Antibody Fv mutants against a MgtE intracellular domain-containing protein

The target is the magnesium transporter MgtE intracellular domain-containing protein from Oscillibacter, possibly one domain of it.

Target sequence: MDDKTRQTINQLNQDPATVQRLLTSQDGRRLVEMMTQANGGAAMQQAAMSAMRGDSARITQMINQLMQSPEGAALVERINQATQK

Starting Fv, numbered sequentially along each chain (H: marks heavy, L: light; target residues carry no prefix): VH: EVQLQESGPSLVKPSQTLSLTCSVTGDSKTIEYLSWIRKFPGNKLEYMGYILRSGRAKYHPSLKSRISITRDTSKNQYYLQLNSVTTEDTATYYCARDSGDYWGQGTSVTVSS VL: DIVLTQSPATLSVTPGDSVSLSCRASQSVYNALHWYQQKSHESPRLLIKYAKKLESGIPSRFSGSGSGTDFTLSINSVETEDFGMYFCQQTKNGLLTFGGGTKLEIK

The predicted pose of the binder on its target:
């Protein structure tokens, strides 16, 4: 995982308003869809709940797996640009 | 209409470098990513790697030491370079854009002395 | 890494038969499994994404089912244009692995 993606995850953990904007964006909805298709809804819900409690290890691992594919990597790059600055 | 066309040598000697070009025509939209895939004799497919619009590339681990995928956006061309080839690299090579909705015709490459 | 095993390797049928092609993953890919068709002298063509979603322009006689580790591509009433190779592909993890393929041929 590159530094920009790590910074984005850290920012999202600290900023509920930015998370809400991401989740309503086209790229955010696509990210959730891809992670859900790869892991299942229950696992996604558990990872999201853990992240809200300050444990982002599971969701970080899911993002790392997603980034191995070209579609996932391209999507994460767009999200990083949209959430930084 | 979008067209992808692979080009390059059809015969390469062992230990040489295989260089292929994927030319994209008929589409004014920017490609998000471009993949290289090969099909071995016996109909087995291998995903070799990809390059993103940003220029970042990722490769199959078994090829990582010998492969390079690059691009020239001004020419709308994408390149595959595979070093130190052996007869096991004999295959039909394809480029495919984005989620695989367009594939090139494929180019057959034989590695033989 | 995830291994996809397709069976049977060859399936011989008469036009009009209905068939099922199997793809089994060595570990769960949940729904991140896709099907491609490759006819002789043609490039691969995406048929189904995410186990069950039929791509635009693909005839409704094609369908997909399954999740996790066991997946099936079904062709209801095979037509002469359907003969060729069928590959599954996973996109959950790593290398975007393809299965070994099933050859659908005329009996």
């Amino acid at each position: 995982m590159d530094d920009k993606t790590r910074q984005t995850i850290n920012q999202l953990n600290q900023d509920p308003a930015t998370v809400q904007r991401l989740l309503t964006s086209q790229d955010g909805r696509r990210l959730v869809e891809m992670m859900t298709q790869a892991n299942g809804g229950a696992a996604m819900q558990q990872a999201a709940m853990s992240a809200m409690r300050g444990d982002s290890a599971r969701i970080t691992q899911m993002i790392n797996q997603l980034m191995q594919s070209p579609e996932g990597a391209a999507l994460v790059e767009r999200i990083n640009q949209a959430t930084q600055k | 209409e979008v067209q992808l066309q692979e080009s390059g040598p059809s015969l390469v000697k062992p230990s040489q470098t295989l260089s292929l070009t994927c030319s994209v025509t008929g589409d004014s939209k920017t490609i998000e990513y471009l993949s290289w895939i090969r099909k071995f004799p016996g109909n087995k497919l291998e995903y070799m790697g990809y390059i993103l619009r940003s220029g970042r590339a990722k490769y199959h681990p078994s090829l990582k030491s010998r492969i390079s995928i690059t691009r020239d956006t001004s020419k709308n061309q994408y390149y595959l370079q595979l070093n130190s080839v052996t007869t096991e690299d004999t295959a039909t090579y394809y480029c495919a854009r984005d989620s695989g909705d367009y594939w090139g015709q494929g180019t057959s490459v034989t590695v033989s002395s | 890494d995830i291994v996809l095993t397709q069976s049977p390797a060859t399936l011989s049928v008469t036009p009009g038969d209905s068939v099922s092609l199997s793809c089994r993953a060595s570990q769960s890919v949940y729904n991140a499994l896709h099907w491609y068709q490759q006819k002789s002298h043609e490039s691969p063509r995406l048929l189904i994404k995410y186990a069950k979603k039929l791509e635009s322009g693909i005839p409704s006689r094609f369908s997909g089912s399954g999740s996790g580790t066991d997946f099936t591509l079904s062709i209801n009433s095979v037509e002469t244009e359907d003969f060729g190779m069928y590959f599954c592909q996973q996109t959950k993890n790593g290398l975007l692995t393809f299965g070994g393929g099933t050859k659908l041929e005329i009996k």

All structures and binding effects here are computed, and none is measured.

1. The first mutant combines H:S54->D in CDR-H2 with L:Y30->P in CDR-L1. The serine hydrogen-bonds to E77, and the tyrosine lies against Q37, N39 and G40. Predicted binding is reduced, so the starting design remains the incumbent. H:D54 makes a backbone hydrogen bond to E77 but puts two carboxylates together, and the H:R56 salt bridge to E77 disappears. L:P30 only grazes Q37. Charge repulsion is a plausible cause, though the proline may contribute.

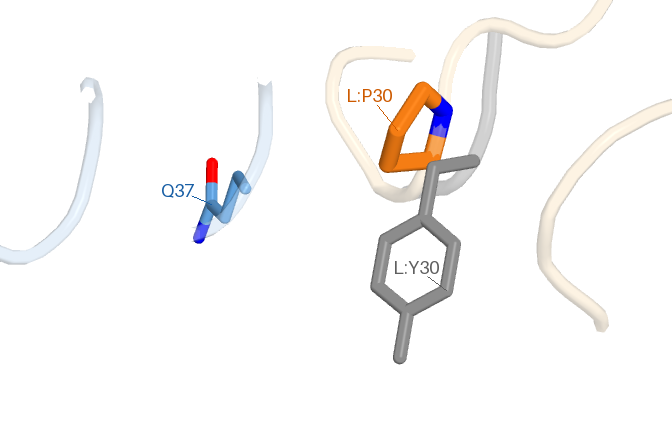
L:Y30->P near Q37, with the old binder laid onto the new pose; the old side chain is gray, the new one orange and the target's residues blue. Only one of the repeated predictions is pictured each time, with dashes for its possible hydrogen bonds; some don't hold up in repeat predictions, and the text doesn't count them.

2. H:Y33->W (CDR-H1), H:L52->W (CDR-H2) and L:L96->I (CDR-L3) change three residues that touch P70. H:Y33 also meets E71, and H:L52 reaches A73, A74 and E77. This mutant badly underperforms in silico. Its placement on the target is too uncertain to assign contacts. Two tryptophans may simply be too bulky for this stretch of helix.

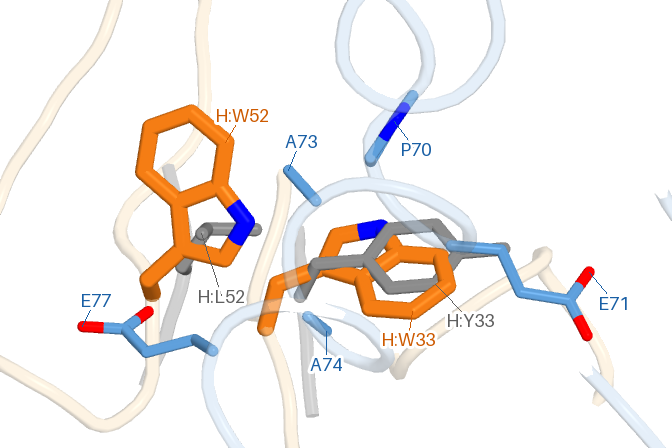
H:L52->W and H:Y33->W with P70, E71, A73, A74 and E77.

3. L:G94->S adds a small side chain to CDR-L3, where the glycine backbone hydrogen-bonds to Q68. Predicted binding is essentially unchanged, and the incumbent stays. The serine bonds to Q68 backbone to backbone, an interaction that needs no side chain, which probably explains the tolerance.

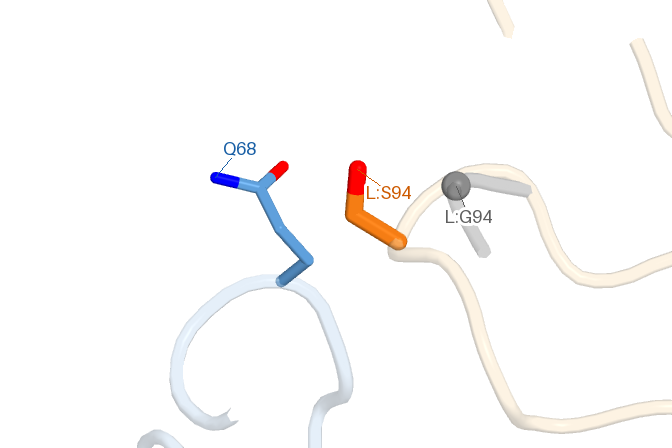
L:G94->S beside Q68, with the old binder laid onto the new pose.

4. H:R56->K (CDR-H2), L:Y30->N and L:K53->Y (CDR-L2) come together. The arginine forms salt bridges with D2 and E77, the tyrosine covers Q37, N39 and G40, and the lysine has no lasting contact. The combination is expected to enhance affinity and becomes the incumbent. In a shifted pose, H:K56 keeps the E77 bridge, L:N30 has no stable partner, and L:Y53 rests against Q37. L:N31 trades its bonds to Q37 for one to the A38 backbone, and L:Y50 gains contact with A38. The added aromatic surface may help, but no change can be credited alone.

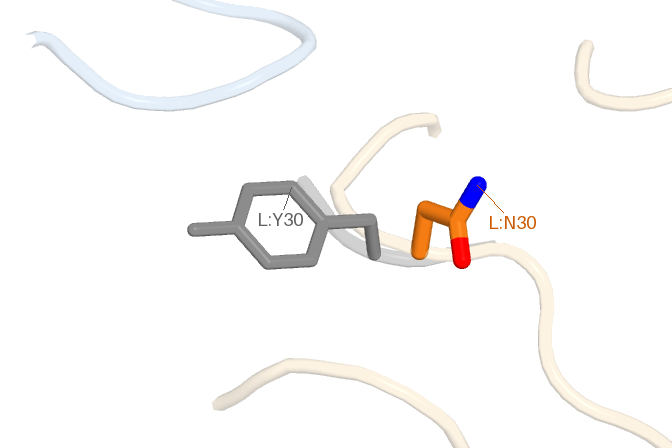
L:Y30->N, with the old binder laid onto the new pose and no target residue near enough to draw.

5. H:L52->I moves the branch point of a side chain that now touches A73 and A74. The mutant is predicted to bind more weakly and is dropped. Isoleucine keeps A74 and reaches E77 but loses A73. Since the two residues are equally large, shape probably matters here: leucine seems to fit the pair of alanines better.

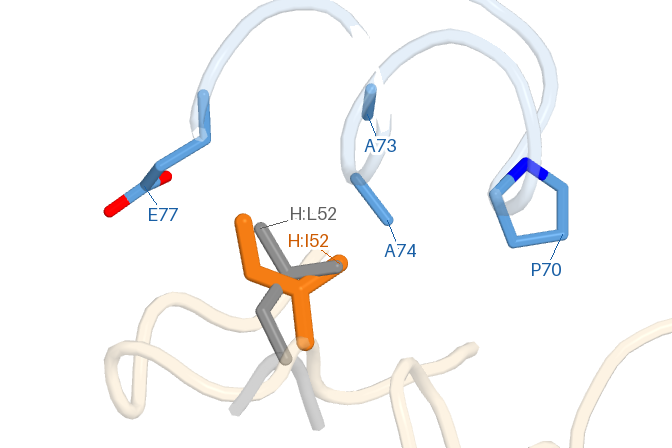
H:L52->I with P70, A73, A74 and E77.

6. Next are H:Y50->I and H:L52->Y in CDR-H2, along with L:Y53->T. The old residues contact P70, the A73/A74 pair and Q37, respectively. These changes are expected to reduce affinity, leaving the incumbent in place. H:I50 still meets P70, H:Y52 sits over P70 and A73, and L:T53 loses Q37. The pose moves, and both H:S54 and H:K56 lose their bonds to E77. Reshaping the hydrophobic patch may displace the polar contacts beside it.

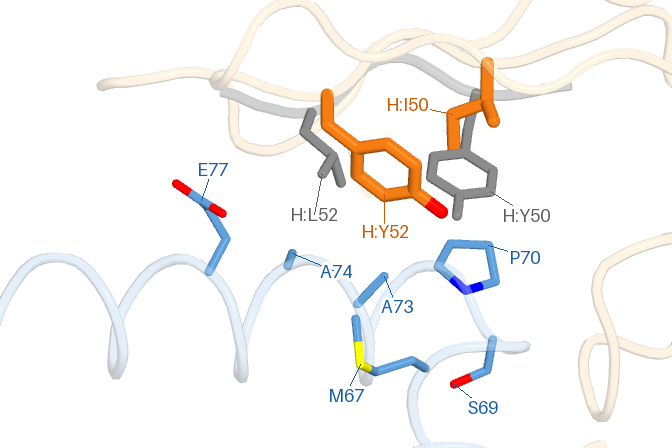
H:L52->Y and H:Y50->I with M67, S69, P70, A73, A74 and E77.

7. This mutant carries H:S54->Y, H:S99->G (CDR-H3) and L:Y50->D (CDR-L2). H:S54 hydrogen-bonds to E77, H:S99 brushes E71, and L:Y50 lies against Q37 and A38. Predicted binding is sharply reduced. H:Y54 spreads over E77, R78 and Q81 without the hydrogen bond, while H:G99 and L:D50 make no lasting contact. L:N31 and L:Y53 also let go of A38 and Q37. Weakening of this whole light-chain patch likely accounts for part of the drop.

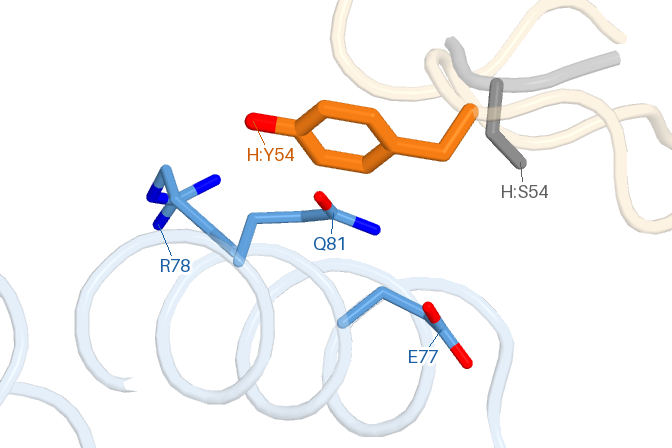
H:S54->Y with E77, R78 and Q81.

8. H:Y33->E, L:N31->D (CDR-L1) and L:T91->H (CDR-L3) replace residues that touch P70 and E71, A38, and S69, respectively. The result is predicted to bind far worse. H:E33 keeps only P70, L:D31 holds A38 through the backbone, and L:H91 scarcely reaches S69. A new carboxylate near E71 could be costly, as could the larger histidine, but the contacts do not settle the cause.

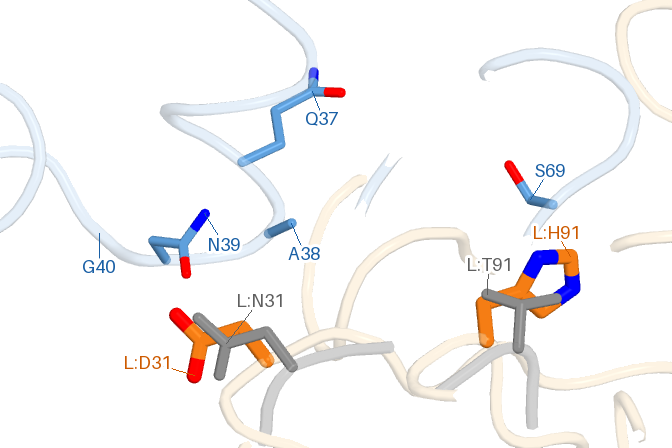
L:N31->D and L:T91->H with Q37, A38, N39, G40 and S69.

9. The changes are H:G100->E (CDR-H3), L:N31->K and L:Y53->K. The glycine has no stable contact, the asparagine bonds to the A38 backbone, and the tyrosine touches Q37. In silico the mutant performs about as well as the incumbent, which is retained. H:E100 and L:K53 find no steady partner, but L:K31 pairs with the Q37 backbone and L:N30 picks up Q37 and A38. These gains may offset the lost ring, which is evidently not essential in this combination.

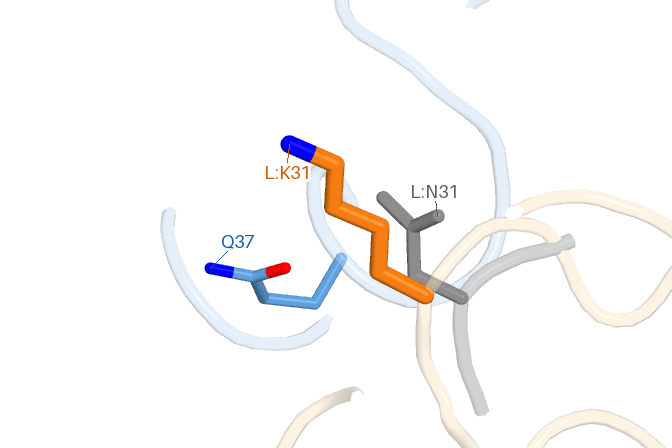
L:N31->K near Q37, with the old binder laid onto the new pose.

10. L:Y50->L alone swaps the ring against Q37 and A38 for an aliphatic side chain. It underperforms in silico. The leucine has no lasting target contact, the pose shifts, L:N31 loses A38, and framework residue L:K49 loses a salt bridge to E71. Hydrophobicity alone seems insufficient; the tyrosine's reach and flat face probably help position its neighbors.

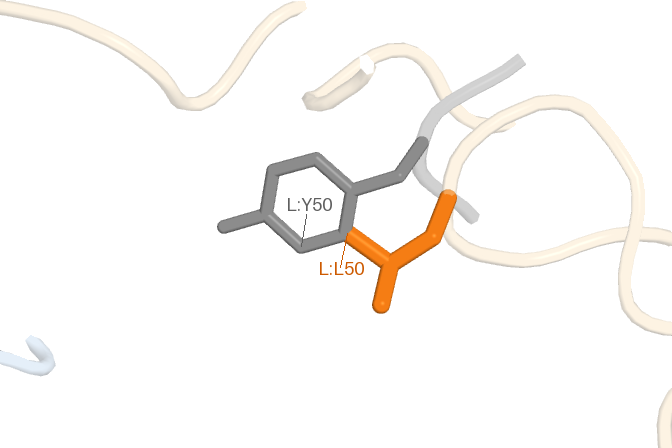
L:Y50->L, with the old binder laid onto the new pose and no target residue near enough to draw.

11. H:Y50->F removes a hydroxyl from the ring at P70, while H:S54->Y replaces the hydrogen-bond partner of E77. The pair is predicted to bind worse than the incumbent. H:F50 touches S69, P70 and A73, and H:Y54 touches E77 and Q81, but the serine's hydrogen bond is gone, as is the bond from L:N31 to A38. Broader contact apparently does not repay these polar losses. All three mutants that replace H:S54 fare worse, though each carries other changes.

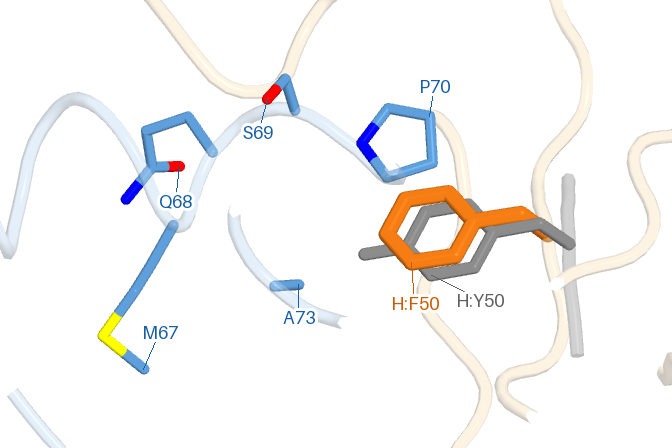
H:Y50->F with M67, Q68, S69, P70 and A73.

12. L:N31->E puts an acid in place of the amide that bonds to the A38 backbone. Predicted binding is about the same, and the change is not kept. L:E31 bonds to A38 through its own backbone, and L:N30 gains a hydrogen bond to N39. Main-chain pairing may be why this position tolerates a negative charge, which suggests that charge here is not the main problem in mutant 8.

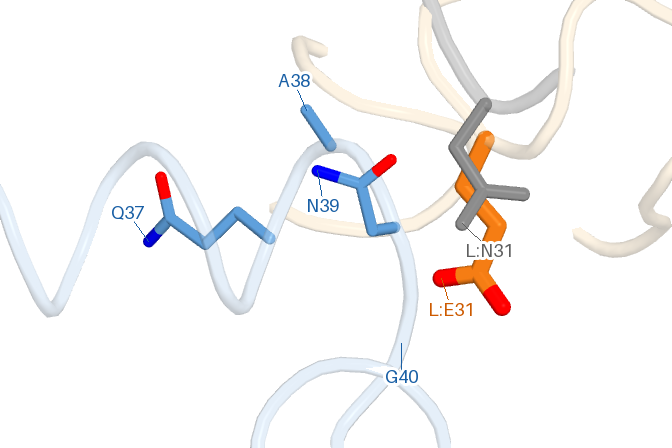
L:N31->E with Q37, A38, N39 and G40.

13. L:N31->R and L:A32->Q lengthen adjacent CDR-L1 side chains. The asparagine touches and bonds to A38, whereas the alanine has no steady contact. This mutant is predicted to bind more tightly and takes over as the incumbent. L:R31 pairs with the A38 backbone and lies against A38 and G40, and L:Q32 also contacts A38. L:Y50 gains M34 and a hydrogen bond to E71, although L:G94 loses its bond to Q68. The arginine forms no salt bridge, so fuller coverage of this helix end is the likelier benefit, with the two changes' shares unresolved.

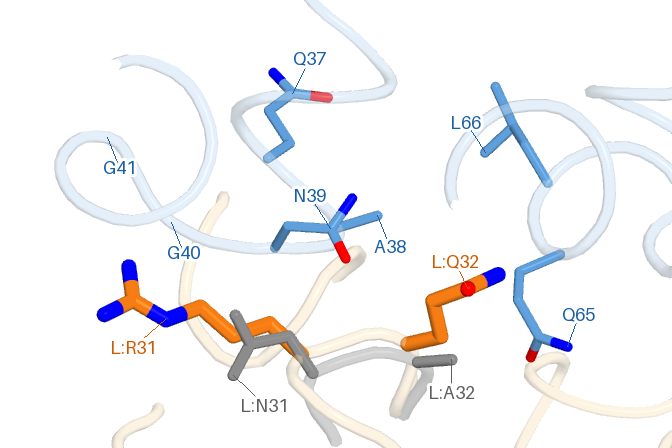
L:N31->R and L:A32->Q with Q37, A38, N39, G40, G41, Q65 and L66.

14. H:D98->G strips the side chain from a CDR-H3 residue with no stable target contact. The change is expected to reduce affinity and is discarded. The glycine has no contact either, and L:Y50 loses its hydrogen bond to E71. The effect is presumably indirect: the aspartate may support a loop shape that flexible glycine cannot hold.

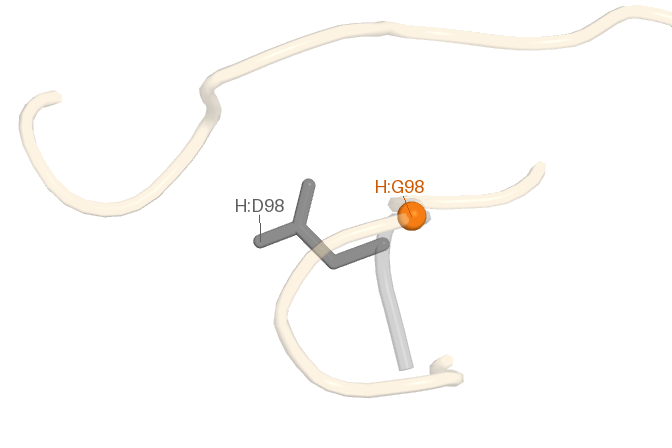
H:D98->G, with no target residue near enough to draw.

15. H:Y33->G removes the ring that lies against P70 and E71. The mutant outperforms the incumbent in silico and replaces it. The glycine only skims P70, but H:D98 now contacts E71 and L:N30 hydrogen-bonds to Q65. Meanwhile L:Y50 gives up M34 and E71, and L:L96 loosens from P70. This exchange does not clearly explain the gain. Removing bulk may let the target settle more comfortably, consistent with the poor showing of the mutants containing tryptophan or glutamate here.

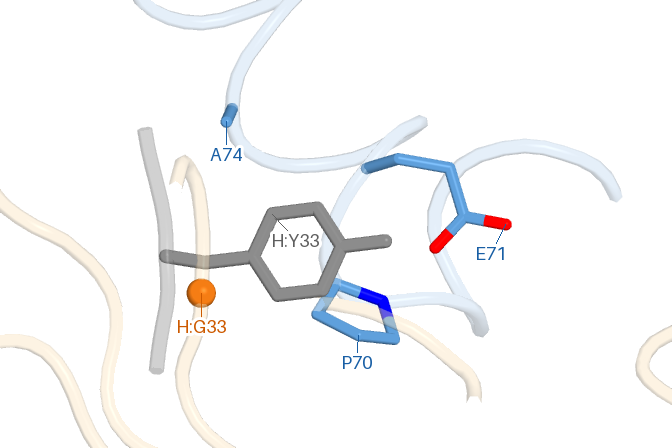
H:Y33->G with P70, E71 and A74.

16. H:K58->P (CDR-H2), L:R31->G and L:Y50->N alter both chains. The lysine hydrogen-bonds to Q68, the arginine holds A38 and G40, and the tyrosine contacts Q37 and A38. Predicted binding is greatly reduced. H:P58 touches M67, but neither new light-chain residue keeps a steady contact. L:N30, L:K49 and L:Y53 also lose Q65, E71 and Q37, respectively. The loss of so much of the light-chain grip is the probable cause.

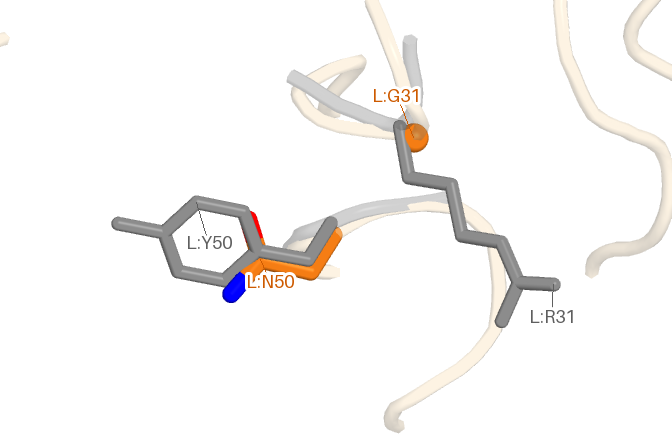
L:R31->G and L:Y50->N, with the old binder laid onto the new pose and no target residue near enough to draw.

17. H:D98->N neutralizes an acid that now sits against the like-charged E71, and L:T91->S trims a residue that lightly touches Q65, Q68 and S69. The mutant is predicted to bind more weakly, so the incumbent stands. H:N98 contacts P70 instead, and L:S91 keeps the same faint contacts. L:N30 loses its bond to Q65, and H:K56 comes near the like-charged K4. Any relief of repulsion seems outweighed, perhaps because the aspartate has the structural role suggested by mutant 14, though the serine could also be responsible.

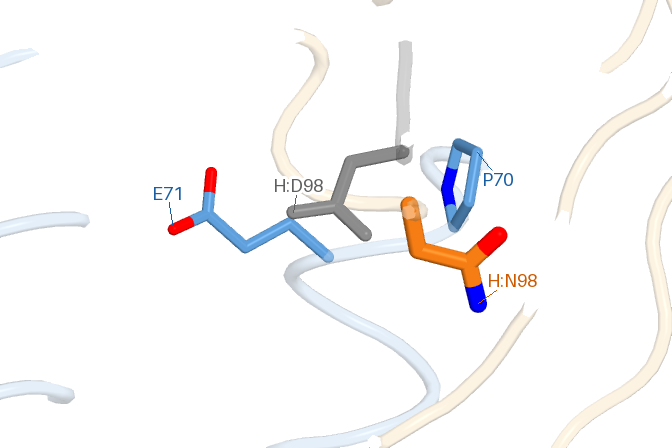
H:D98->N with P70 and E71.

18. L:N93->S and L:L96->R both lie in CDR-L3. The asparagine grazes Q68, and the leucine is in slight contact with Q68, S69 and P70. Together they are expected to reduce affinity substantially. L:S93 loses its contact, and L:R96 stays at the fringe of the same three residues. In the heavy chain, H:L52 loses A73 and A74, and H:S54 loses its bond to E77. A long, charged side chain with no acidic partner may push this helix out of place.

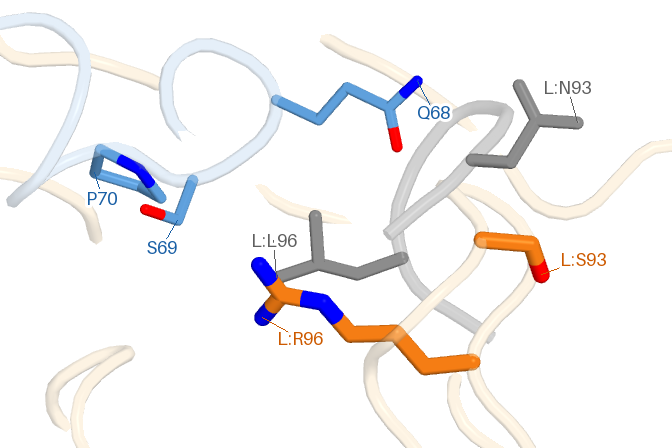
L:L96->R and L:N93->S with Q68, S69 and P70.

The best design is mutant 15, which carries H:Y33->G, H:R56->K, L:Y30->N, L:N31->R, L:A32->Q and L:K53->Y. It is predicted to bind far better than the start, and its interface is modelled with confidence.

Final sequence: VH: EVQLQESGPSLVKPSQTLSLTCSVTGDSKTIEGLSWIRKFPGNKLEYMGYILRSGKAKYHPSLKSRISITRDTSKNQYYLQLNSVTTEDTATYYCARDSGDYWGQGTSVTVSS VL: DIVLTQSPATLSVTPGDSVSLSCRASQSVNRQLHWYQQKSHESPRLLIKYAKYLESGIPSRFSGSGSGTDFTLSINSVETEDFGMYFCQQTKNGLLTFGGGTKLEIK

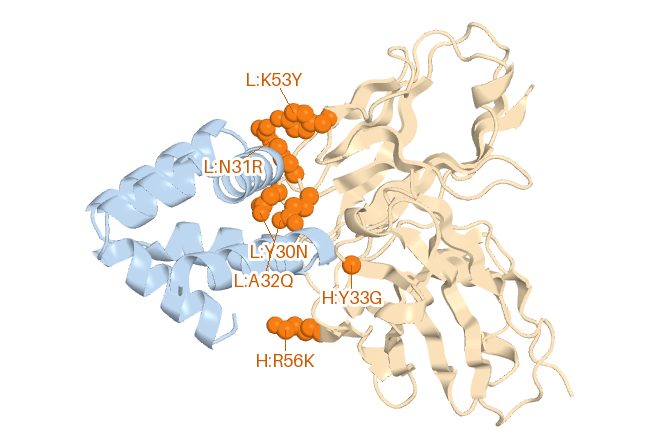
The whole final complex, with the target pale blue, the binder pale orange and the side chains that differ from the start as orange spheres.

The predictions favor a binder that holds two patches. On the helix from P70 to R78, they favor H:Y50 against P70, leucine at H:52 over A73 and A74, and a small hydrogen-bond donor at H:54 for E77. Glycine at H:33 is preferred to tyrosine. Around this core, the final model has salt bridges from H:E32 to R78, H:K56 to D2 and L:K49 to E71, and hydrogen bonds from H:K58 to Q68 and H:S99 to E71.

At the patch from Q37 to G40, the predictions favor tyrosine at L:50, backbone pairing at L:31, and the long side chains of L:R31 and L:Q32 together against A38. L:Y53 and L:N30 add contacts but are not tested alone.

The predictions argue against replacing L:Y50, H:L52 or H:D98, even though that aspartate lies beside E71. With less certainty, because these changes come only in combinations, they also disfavor tryptophans around P70, new acids near E71 or E77, tyrosine at H:54 and arginine at L:96.